# Mutating a minibinder against a DeoR-type protein from Planctomycetota

The target was an HTH deoR-type domain-containing protein from Planctomycetota. Its binding site combined a partly hydrophobic helical surface with neighbouring loops and strands.

Target sequence: MGKPPLSRERSGGSGRSRPMLIVERQQRVLELLERHRTMQLEDLARDLDVSGSTIRRDLIELESRGLIERTRAGAIYKDQEGQEGQEGRKGQSRSAAGEPAIDLSHRMNEQAAQKQAIGRAAAALVRPHMTVLMDGGSTVIHAARLIESRPIQIVTNSLLIASHFIEDERVEILMIGGSLYPRTGITLGPIATGCLADLHADLLLFSLSGIYEQQAYNINLPMAQVEQSMMQQAARSVLLMDATKFGRKSLVQVCRLDEIDEIISDDRLDLSWREQLGERLSIAKSMTD

Starting 63-residue minibinder: GDDDDDDDKREARRLLILIIIIAQSQGKPVTPEDLKKAEEIIEKYPGNLYKVQYLFLILFIRN

Predicted structure:
């Protein structure tokens, strides 16, 4: 007896969970490595219940994106916040329950002069009566602190951005709900993207982890999904990215570069990128003391 | 500098207000001992708002 194809996906298997998507598995590998800093290949394979050859292929791909460093027997996590490396790492992971694993403030302090310059240029785009959608990237947090136009409505998934405005009666705050990630203070997941679908913003200020060739990237799938939803709900999208993020891939492709309306970067951005981006690019210069 | 430290402590106290509101909306208790710990966190980690945020979430939301 024929089975009608009424749905878009069917697995005929009974009692078996669906296999992970490759992106989901690679995200899991990266999360394990971020937590443990180093892991052996067989430990990764065991934790994810896949073959060693599957993990080896994942590690090759993640290494090609600069997210990890392979070793003979496994991999080491590469910290993405300080691309110069060790000076931005103060990580002494103390393995005690609830301990802070890394110095979480380093993202705000890395490239701080450049992020403040970019933030100032972004804040100047905000006019009275706008609805401004903001993600929780550290550069966007710099911008949020510099917005002086009032009255405004803000929409954000970031506790740090929402809290900045909490005492300001001229700012209406909409906090996007969702699964809360304590290390970043942002909400993600299907509740967050579902909430966004009912909204419209005049302006989106957001940040990503990298631009490579004609694509823009972020570090994990839940962040990419929220940012994609934000881009769909804003009349005008403005990407805030310091120069160190150019020429870098990350795990998840968020969008094509030409889907972003404007980009603000700092004066270290090389001429090849400036020429390629043309009128969409604004260069923010640091103020001298 | 010194102005940045005062601004960061002000931001940390604003964050505390928001997290207390969230905790109370979830029916979680907010005790005088917790508030004392929150103030100690603010003083111990000036300029480290992500760490302050993480510790507040552990203290009020996930404990």
């Amino acid at each position: 007896m024929g089975k009608p194809p009424l749905s878009r996906e069917r697995s005929g298997g009974s009692g078996r969970s669906r296999p992970m998507l490759i992106v989901e598995r690679q995200q899991r590998v990266l999360e394990l490595l971020e937590r443990h800093r180093t892991m052996q290949l067989e430990d990764l394979a065991r934790d994810l219940d896949v073959s060693g050859s599957t993990i080896r292929r994942d590690l090759i791909e993640l290494e090609s994106r600069g997210l990890i460093e392979r070793t003979r027997a496994g991999a080491i996590y590469k910290d993405q916040e300080g691309q110069e490396g060790q000076e931005g790492r103060k990580g002494q992971s103390r393995s005690a329950a609830g301990e802070p694993a890394i110095d979480l403030s380093h993202r705000m302090n890395e490239q701080a002069a450049q992020k403040q310059a970019i933030g100032r240029a972004a804040a100047a785009l905000v006019r009275p009566h706008m609805t401004v959608l903001m993600d929780g990237g550290s550069t966007v947090i710099h911008a949020a602190r510099l917005i002086e136009s009032r009255p405004i409505q803000i929409v954000t998934n970031s506790l740090l951005i929402a809290s900045h405005f909490i005492e300001d009666e001229r700012v209406e705050i909409l906090m996007i709900g969702g699964s809360l990630y304590p290390r970043t203070g942002i909400t993600l997941g299907p509740i967050a993207t579902g909430c966004l679908a009912d909204l419209h913003a005049d302006l989106l200020l957001f940040s990503l982890s990298g631009i490579y060739e004609q694509q823009a990237y972020n570090i994990n799938l839940p962040m990419a999904q929220v940012e994609q939803s934000m881009m769909q709900q804003a009349a005008r999208s403005v990407l805030l990215m310091d120069a160190t993020k150019f020429g870098r891939k990350s795990l998840v492709q968020v969008c094509r570069l030409d889907e972003i309306d404007e980009i603000i970067s700092d004066d270290r951005l090389d001429l090849s990128w400036r020429e390629q981006l043309g009128e969409r690019l604004s260069i923010a210069k640091s103020m001298t003391d | 500098g010194d102005d940045d430290d005062d601004d960061d402590k002000r931001e940390a106290r604003r964050l505390l207000i928001l997290i207390i509101i969230i905790a109370q909306s979830q029916g979680k208790p907010v005790t005088p001992e917790d508030l004392k710990k929150a103030e100690e966190i603010i003083e111990k980690y000036p300029g480290n708002l992500y760490k302050v945020q993480y510790l507040f979430l552990i203290l009020f939301i996930r404990n």

At the start, binder helix 1 lay against the target stretch from Leu159 to Glu167, while helix 3 reached target Leu104, Ser105, Leu159, Leu160 and the segment from Leu180 to Gly185. Below, residues numbered up to 63 are the binder's, and all higher numbers are the target's.

Every structure and outcome here was computed, and none was measured at the bench.

## Candidate 1: lysine 51 to isoleucine

Changing lysine 51 to isoleucine came out behind the starting design in the prediction. Lys51 had only grazed target Leu104, whereas Ile51 rested against Ala101 and Ser105. That added packing did not explain the setback, though losing a charged, helix-friendly side chain may have mattered.

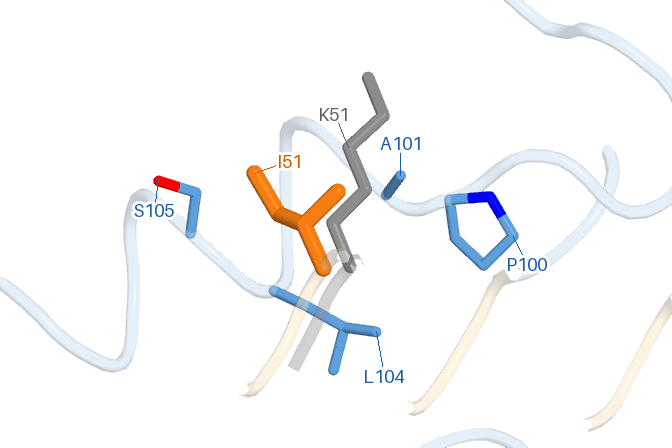
Lysine 51 to isoleucine, with the old side chain gray, the new one orange, and target Pro100, Ala101, Leu104 and Ser105 blue. Each close-up shows one of several predicted models, with close polar atoms joined by dashes; the discussion ignores those that don't recur across predictions.

## Candidate 2: asparagine 48 to leucine, leucine 57 to valine

Mutating asparagine 48 to leucine and leucine 57 to valine put the candidate far behind the start. Asn48, in a loop, had hydrogen-bonded to the backbone of target Ser105, and Leu57 in helix 3 had nestled against Leu159, Leu180 and Pro182. The variant could not be placed reliably. A leucine side chain cannot make that hydrogen bond and valine has less reach, so either mutation could have been responsible.

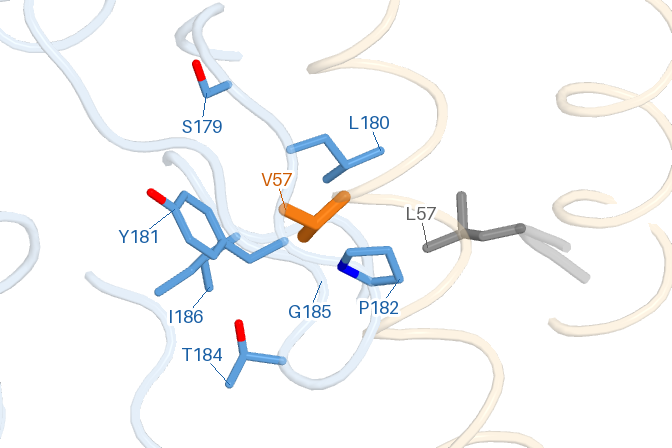
Leucine 57 to valine, overlaid on the earlier design's pose near target Leu180, Pro182 and Gly185.

## Candidate 3: leucine 18 to asparagine, arginine 62 to phenylalanine

The pairing of leucine 18 to asparagine with arginine 62 to phenylalanine also came out far behind, with no dependable binding mode. Leu18 in helix 1 had covered target Leu159, Ala162, Ser163 and Ile166, while Arg62, near the binder's end, had leaned on Pro182. A polar amide on that largely greasy patch seemed the likelier problem, but neither mutation was tested alone.

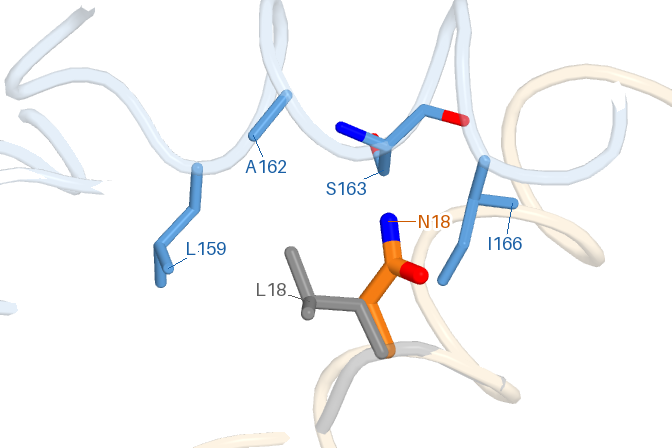
Leucine 18 to asparagine, overlaid on the earlier design's pose beside target Leu159, Ala162, Ser163 and Ile166.

## Candidate 4: isoleucine 58 to methionine

Changing isoleucine 58 to methionine came out ahead of the start in the prediction. Ile58 in helix 3 had made no consistent contact, but Met58 reached target Pro182. The longer, flexible side chain probably suited the nonpolar proline ring, even though binder Asn48 lost its hydrogen bond to Ser105 and Tyr54 lost touch with Leu104. Met58 was carried forward.

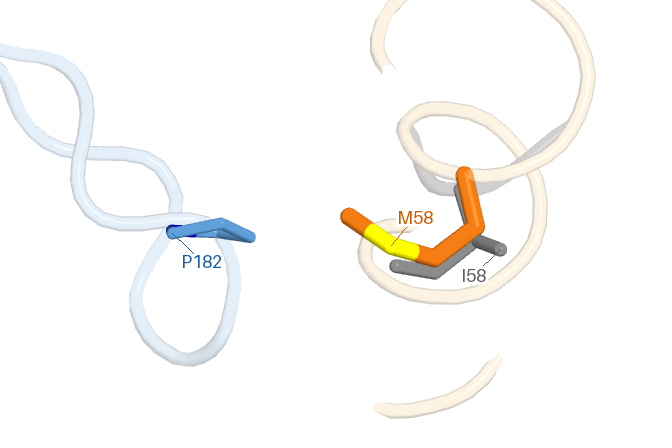
Isoleucine 58 to methionine beside target Pro182.

## Candidate 5: leucine 15 to methionine

With leucine 15 changed to methionine, the candidate fell far behind the best design so far. Leu15 in helix 1 had sat against target Leu159, Leu160 and Ser163, and without it the binder's placement became uncertain. Both side chains are hydrophobic, which suggested that leucine's compact, branched shape mattered here.

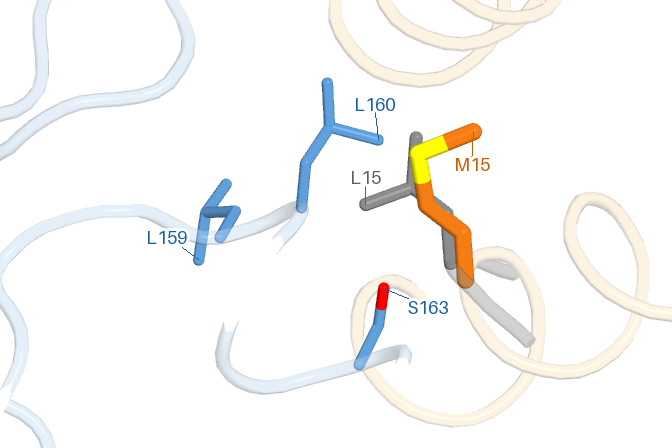
Leucine 15 to methionine with target Leu159, Leu160 and Ser163.

## Candidate 6: glutamine 53 to phenylalanine

The prediction put glutamine 53 to phenylalanine far behind. Gln53 in helix 3 had lain against target Leu160 and Gly185 while hydrogen-bonding to the backbone of Thr184. No convincing complex emerged with phenylalanine, whose rigid ring could not keep that bond and may have been too wide for the space.

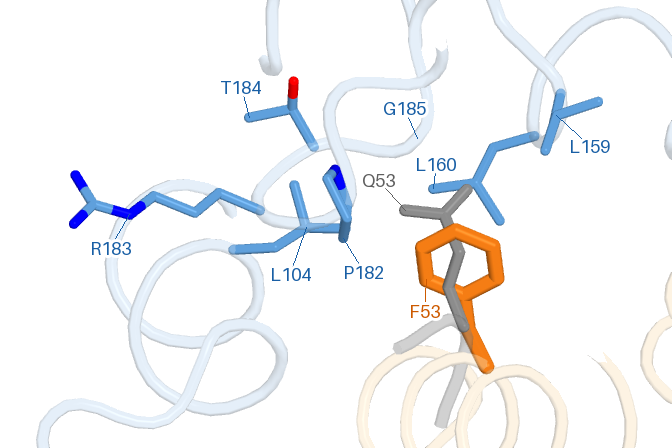
Glutamine 53 to phenylalanine among target Leu159, Leu160, Thr184 and Gly185.

## Candidate 7: isoleucine 17 to lysine, asparagine 48 to aspartate

Together, isoleucine 17 to lysine and asparagine 48 to aspartate came out ahead. In helix 1, Ile17 had touched target Glu167, whereas Lys17 lay against Ile166. Asp48 kept the packing that Asn48 had made on target Ser105 and added a hydrogen bond to it, despite sitting near the similarly negative Asp103. Binder Tyr50 lost its contact with Met108.

The hydrogen bond may have helped, as may a more water-compatible residue at position 17, but their effects could not be separated. Both mutations joined Met58 in the best design so far.

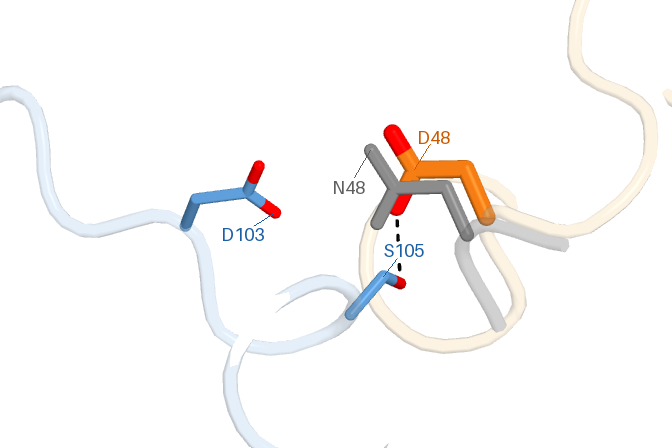
Asparagine 48 to aspartate beside target Asp103 and Ser105.

## Candidate 8: tyrosine 50 to alanine

Mutating tyrosine 50 to alanine left the prediction about level. Tyr50 in helix 3 had contacted target Leu104, Ser105, Leu160 and Thr184, with a backbone hydrogen bond to Ser105. Ala50 kept only the packing on Leu104 and Ser105.

Elsewhere, binder Tyr45 gained a hydrogen bond to Glu99 and Leu49 settled on Leu160, while Arg14 and Asp48 stopped packing against Ser163 and Ser105, respectively. The ring appeared dispensable, perhaps because its neighbours compensated. Tyr50 was retained.

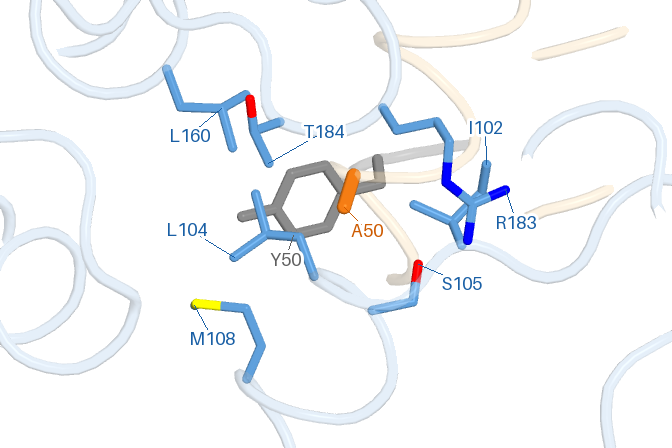
Tyrosine 50 to alanine with target Leu104, Ser105, Leu160 and Thr184.

## Candidate 9: proline 46 to valine, leucine 49 to isoleucine

Combining proline 46 to valine with leucine 49 to isoleucine came out neither clearly ahead nor behind. Loop position 46 had no lasting target contact with either residue. Leu49 in helix 3 had only brushed target Ser105, Arg145 and Leu160, whereas Ile49 rested on Leu160, and binder Tyr50 regained Met108. These additions apparently counted for little, and neither mutation was kept.

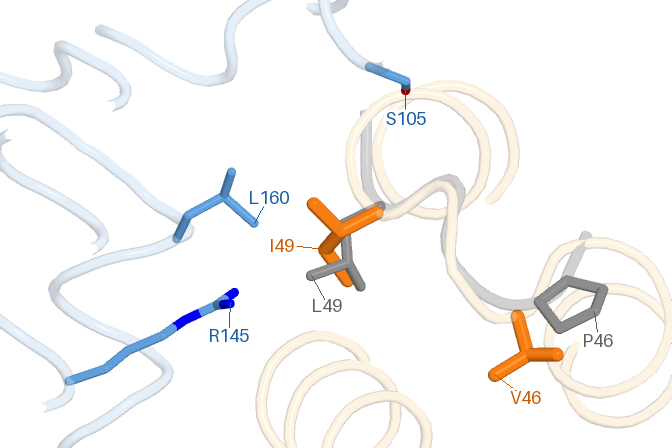
Leucine 49 to isoleucine and proline 46 to valine, with target Ser105, Arg145 and Leu160.

## Candidate 10: glutamine 53 to asparagine

Changing glutamine 53 to asparagine came out behind the best design so far. Asn53 still touched target Leu160, but its hydrogen bond went to the backbone of Pro182 instead of Thr184. Binder Leu49 and Tyr50 gained packing on Leu160 and Met108, respectively, without making up the difference. The shorter side chain may have spanned the space less well.

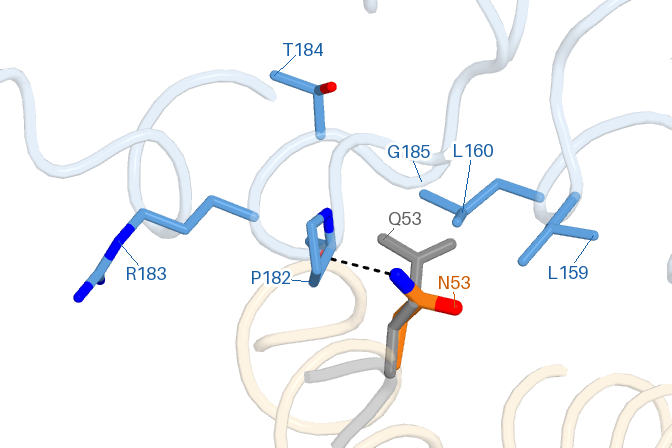
Glutamine 53 to asparagine near target Leu160, Pro182 and Thr184.

## Candidate 11: glutamine 53 to lysine

Glutamine 53 to lysine landed far behind in the prediction. Glutamine had bridged target Leu160 and the Thr184 backbone, but the lysine variant had no trustworthy placement. Lysine is long and flexible, so the likely difficulty was burying its charge beside the target's leucines.

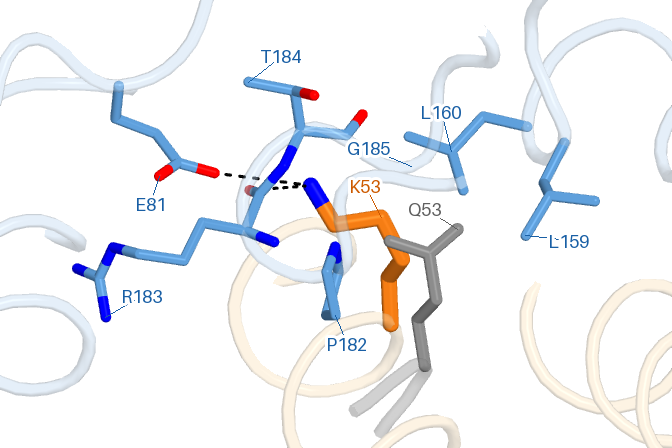
Glutamine 53 to lysine near target Leu159, Leu160, Arg183 and Thr184.

## Candidate 12: leucine 49 to serine, glutamine 53 to asparagine

A candidate carrying leucine 49 to serine and glutamine 53 to asparagine came out far behind. Leu49 had made only glancing contacts and Gln53 had linked target Leu160 and Thr184, but the new interface was too uncertain to read. Asn53 alone had cost less, so Ser49 apparently added to the damage, perhaps by weakening helix 3 or removing compensating packing on Leu160.

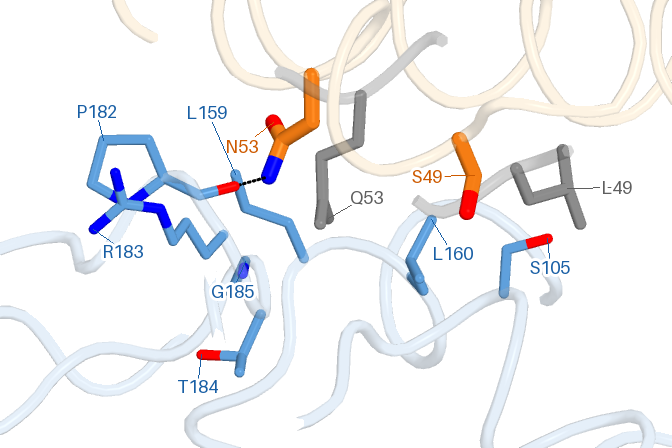
Glutamine 53 to asparagine and leucine 49 to serine, with target Ser105, Leu160, Pro182 and Thr184.

## Candidate 13: glutamate 11 to serine, aspartate 48 to glutamine

Mutating glutamate 11 to serine and aspartate 48 to glutamine left the design far behind, without a reliable position on the target. Glu11 in helix 1 had lain against target Arg145 and His164, hydrogen-bonding to the histidine, while Asp48 had bonded to Ser105. Serine may have been too short, or glutamine too long, to preserve those polar contacts.

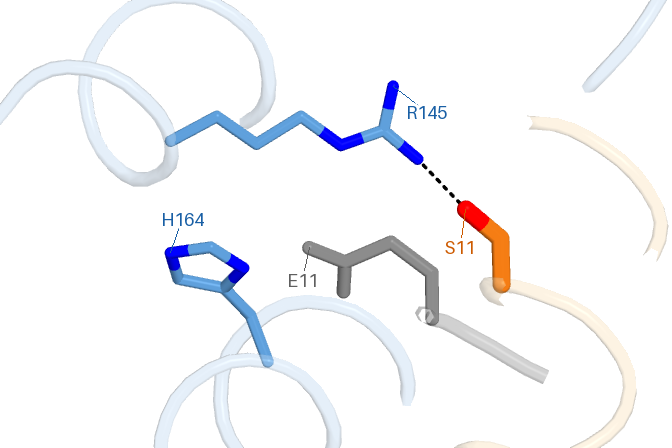
Glutamate 11 to serine beside target Arg145 and His164.

## Candidate 14: glutamine 53 to methionine, arginine 62 to methionine

The pair glutamine 53 to methionine and arginine 62 to methionine came out ahead in the prediction. Met53 gave up the hydrogen bond to target Thr184 but fitted against Leu159, Leu160, Thr184 and Gly185. Arg62 by then had no persistent contact, whereas Met62 reached Pro182. Binder Leu49 gained Leu160, while Leu18 and Asp48 lost their packing on Ile166 and Ser105, respectively.

Methionine is longer than asparagine, slimmer than phenylalanine and uncharged unlike lysine, which could explain its fit at position 53. The gain could not be assigned to either mutation alone, and both were kept.

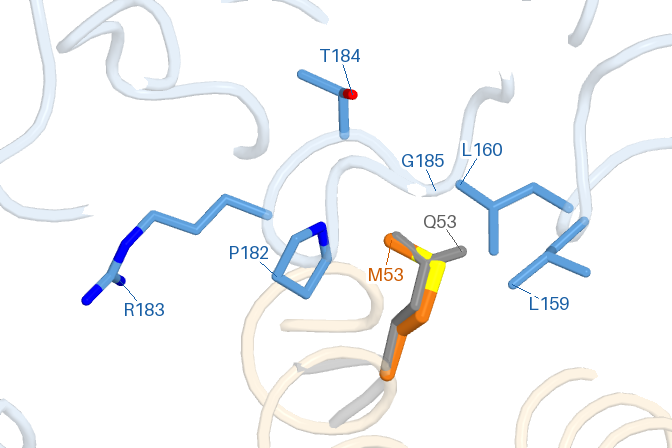
Glutamine 53 to methionine, with the old binder overlaid on the new pose near target Leu159, Leu160, Thr184 and Gly185.

## The resulting design and what the target wants

Candidate 14 was the overall best, far ahead of the start and with a confidently predicted interface. It carried Lys17, Asp48, Met53, Met58 and Met62.

Final sequence: GDDDDDDDKREARRLLKLIIIIAQSQGKPVTPEDLKKAEEIIEKYPGDLYKVMYLFLMLFIMN

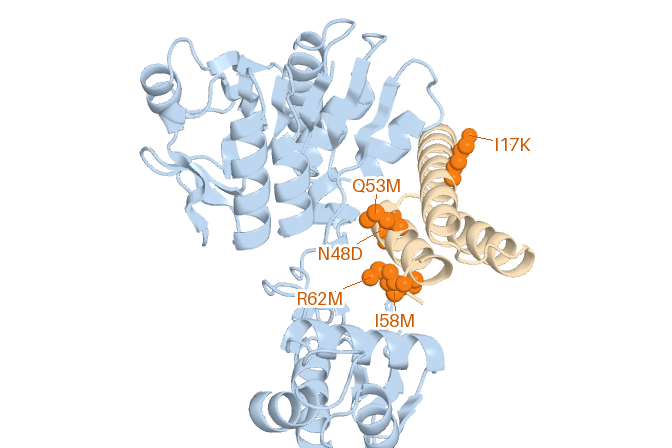
The final complex, with the target pale blue, the binder pale orange and side chains that differ from the start as orange spheres.

The predictions favored a hydrophobic centre over target Leu159 and Leu160, built from binder Leu15, Leu18, Leu57 and a slender, neutral residue at position 53, methionine in the best design. They also favored flexible nonpolar reach toward target Pro182, shown directly for Met58 and only in combination for Met62.

Around that centre, the favored design had polar partners: binder Glu11 and Arg14 hydrogen-bonded to target His164, Arg14 and Lys17 formed salt bridges with Glu167, and Asp48 bonded to Ser105. Alanine was tolerated at position 50, as were Val46 and Ile49 together.

The predictions disfavored methionine at position 15, isoleucine at 51, and phenylalanine, lysine or asparagine at 53. With less certainty, because the mutations came in pairs, they also argued against polar residues at 18 or 49, shorter ones at 11 or 57, and leucine or glutamine at 48.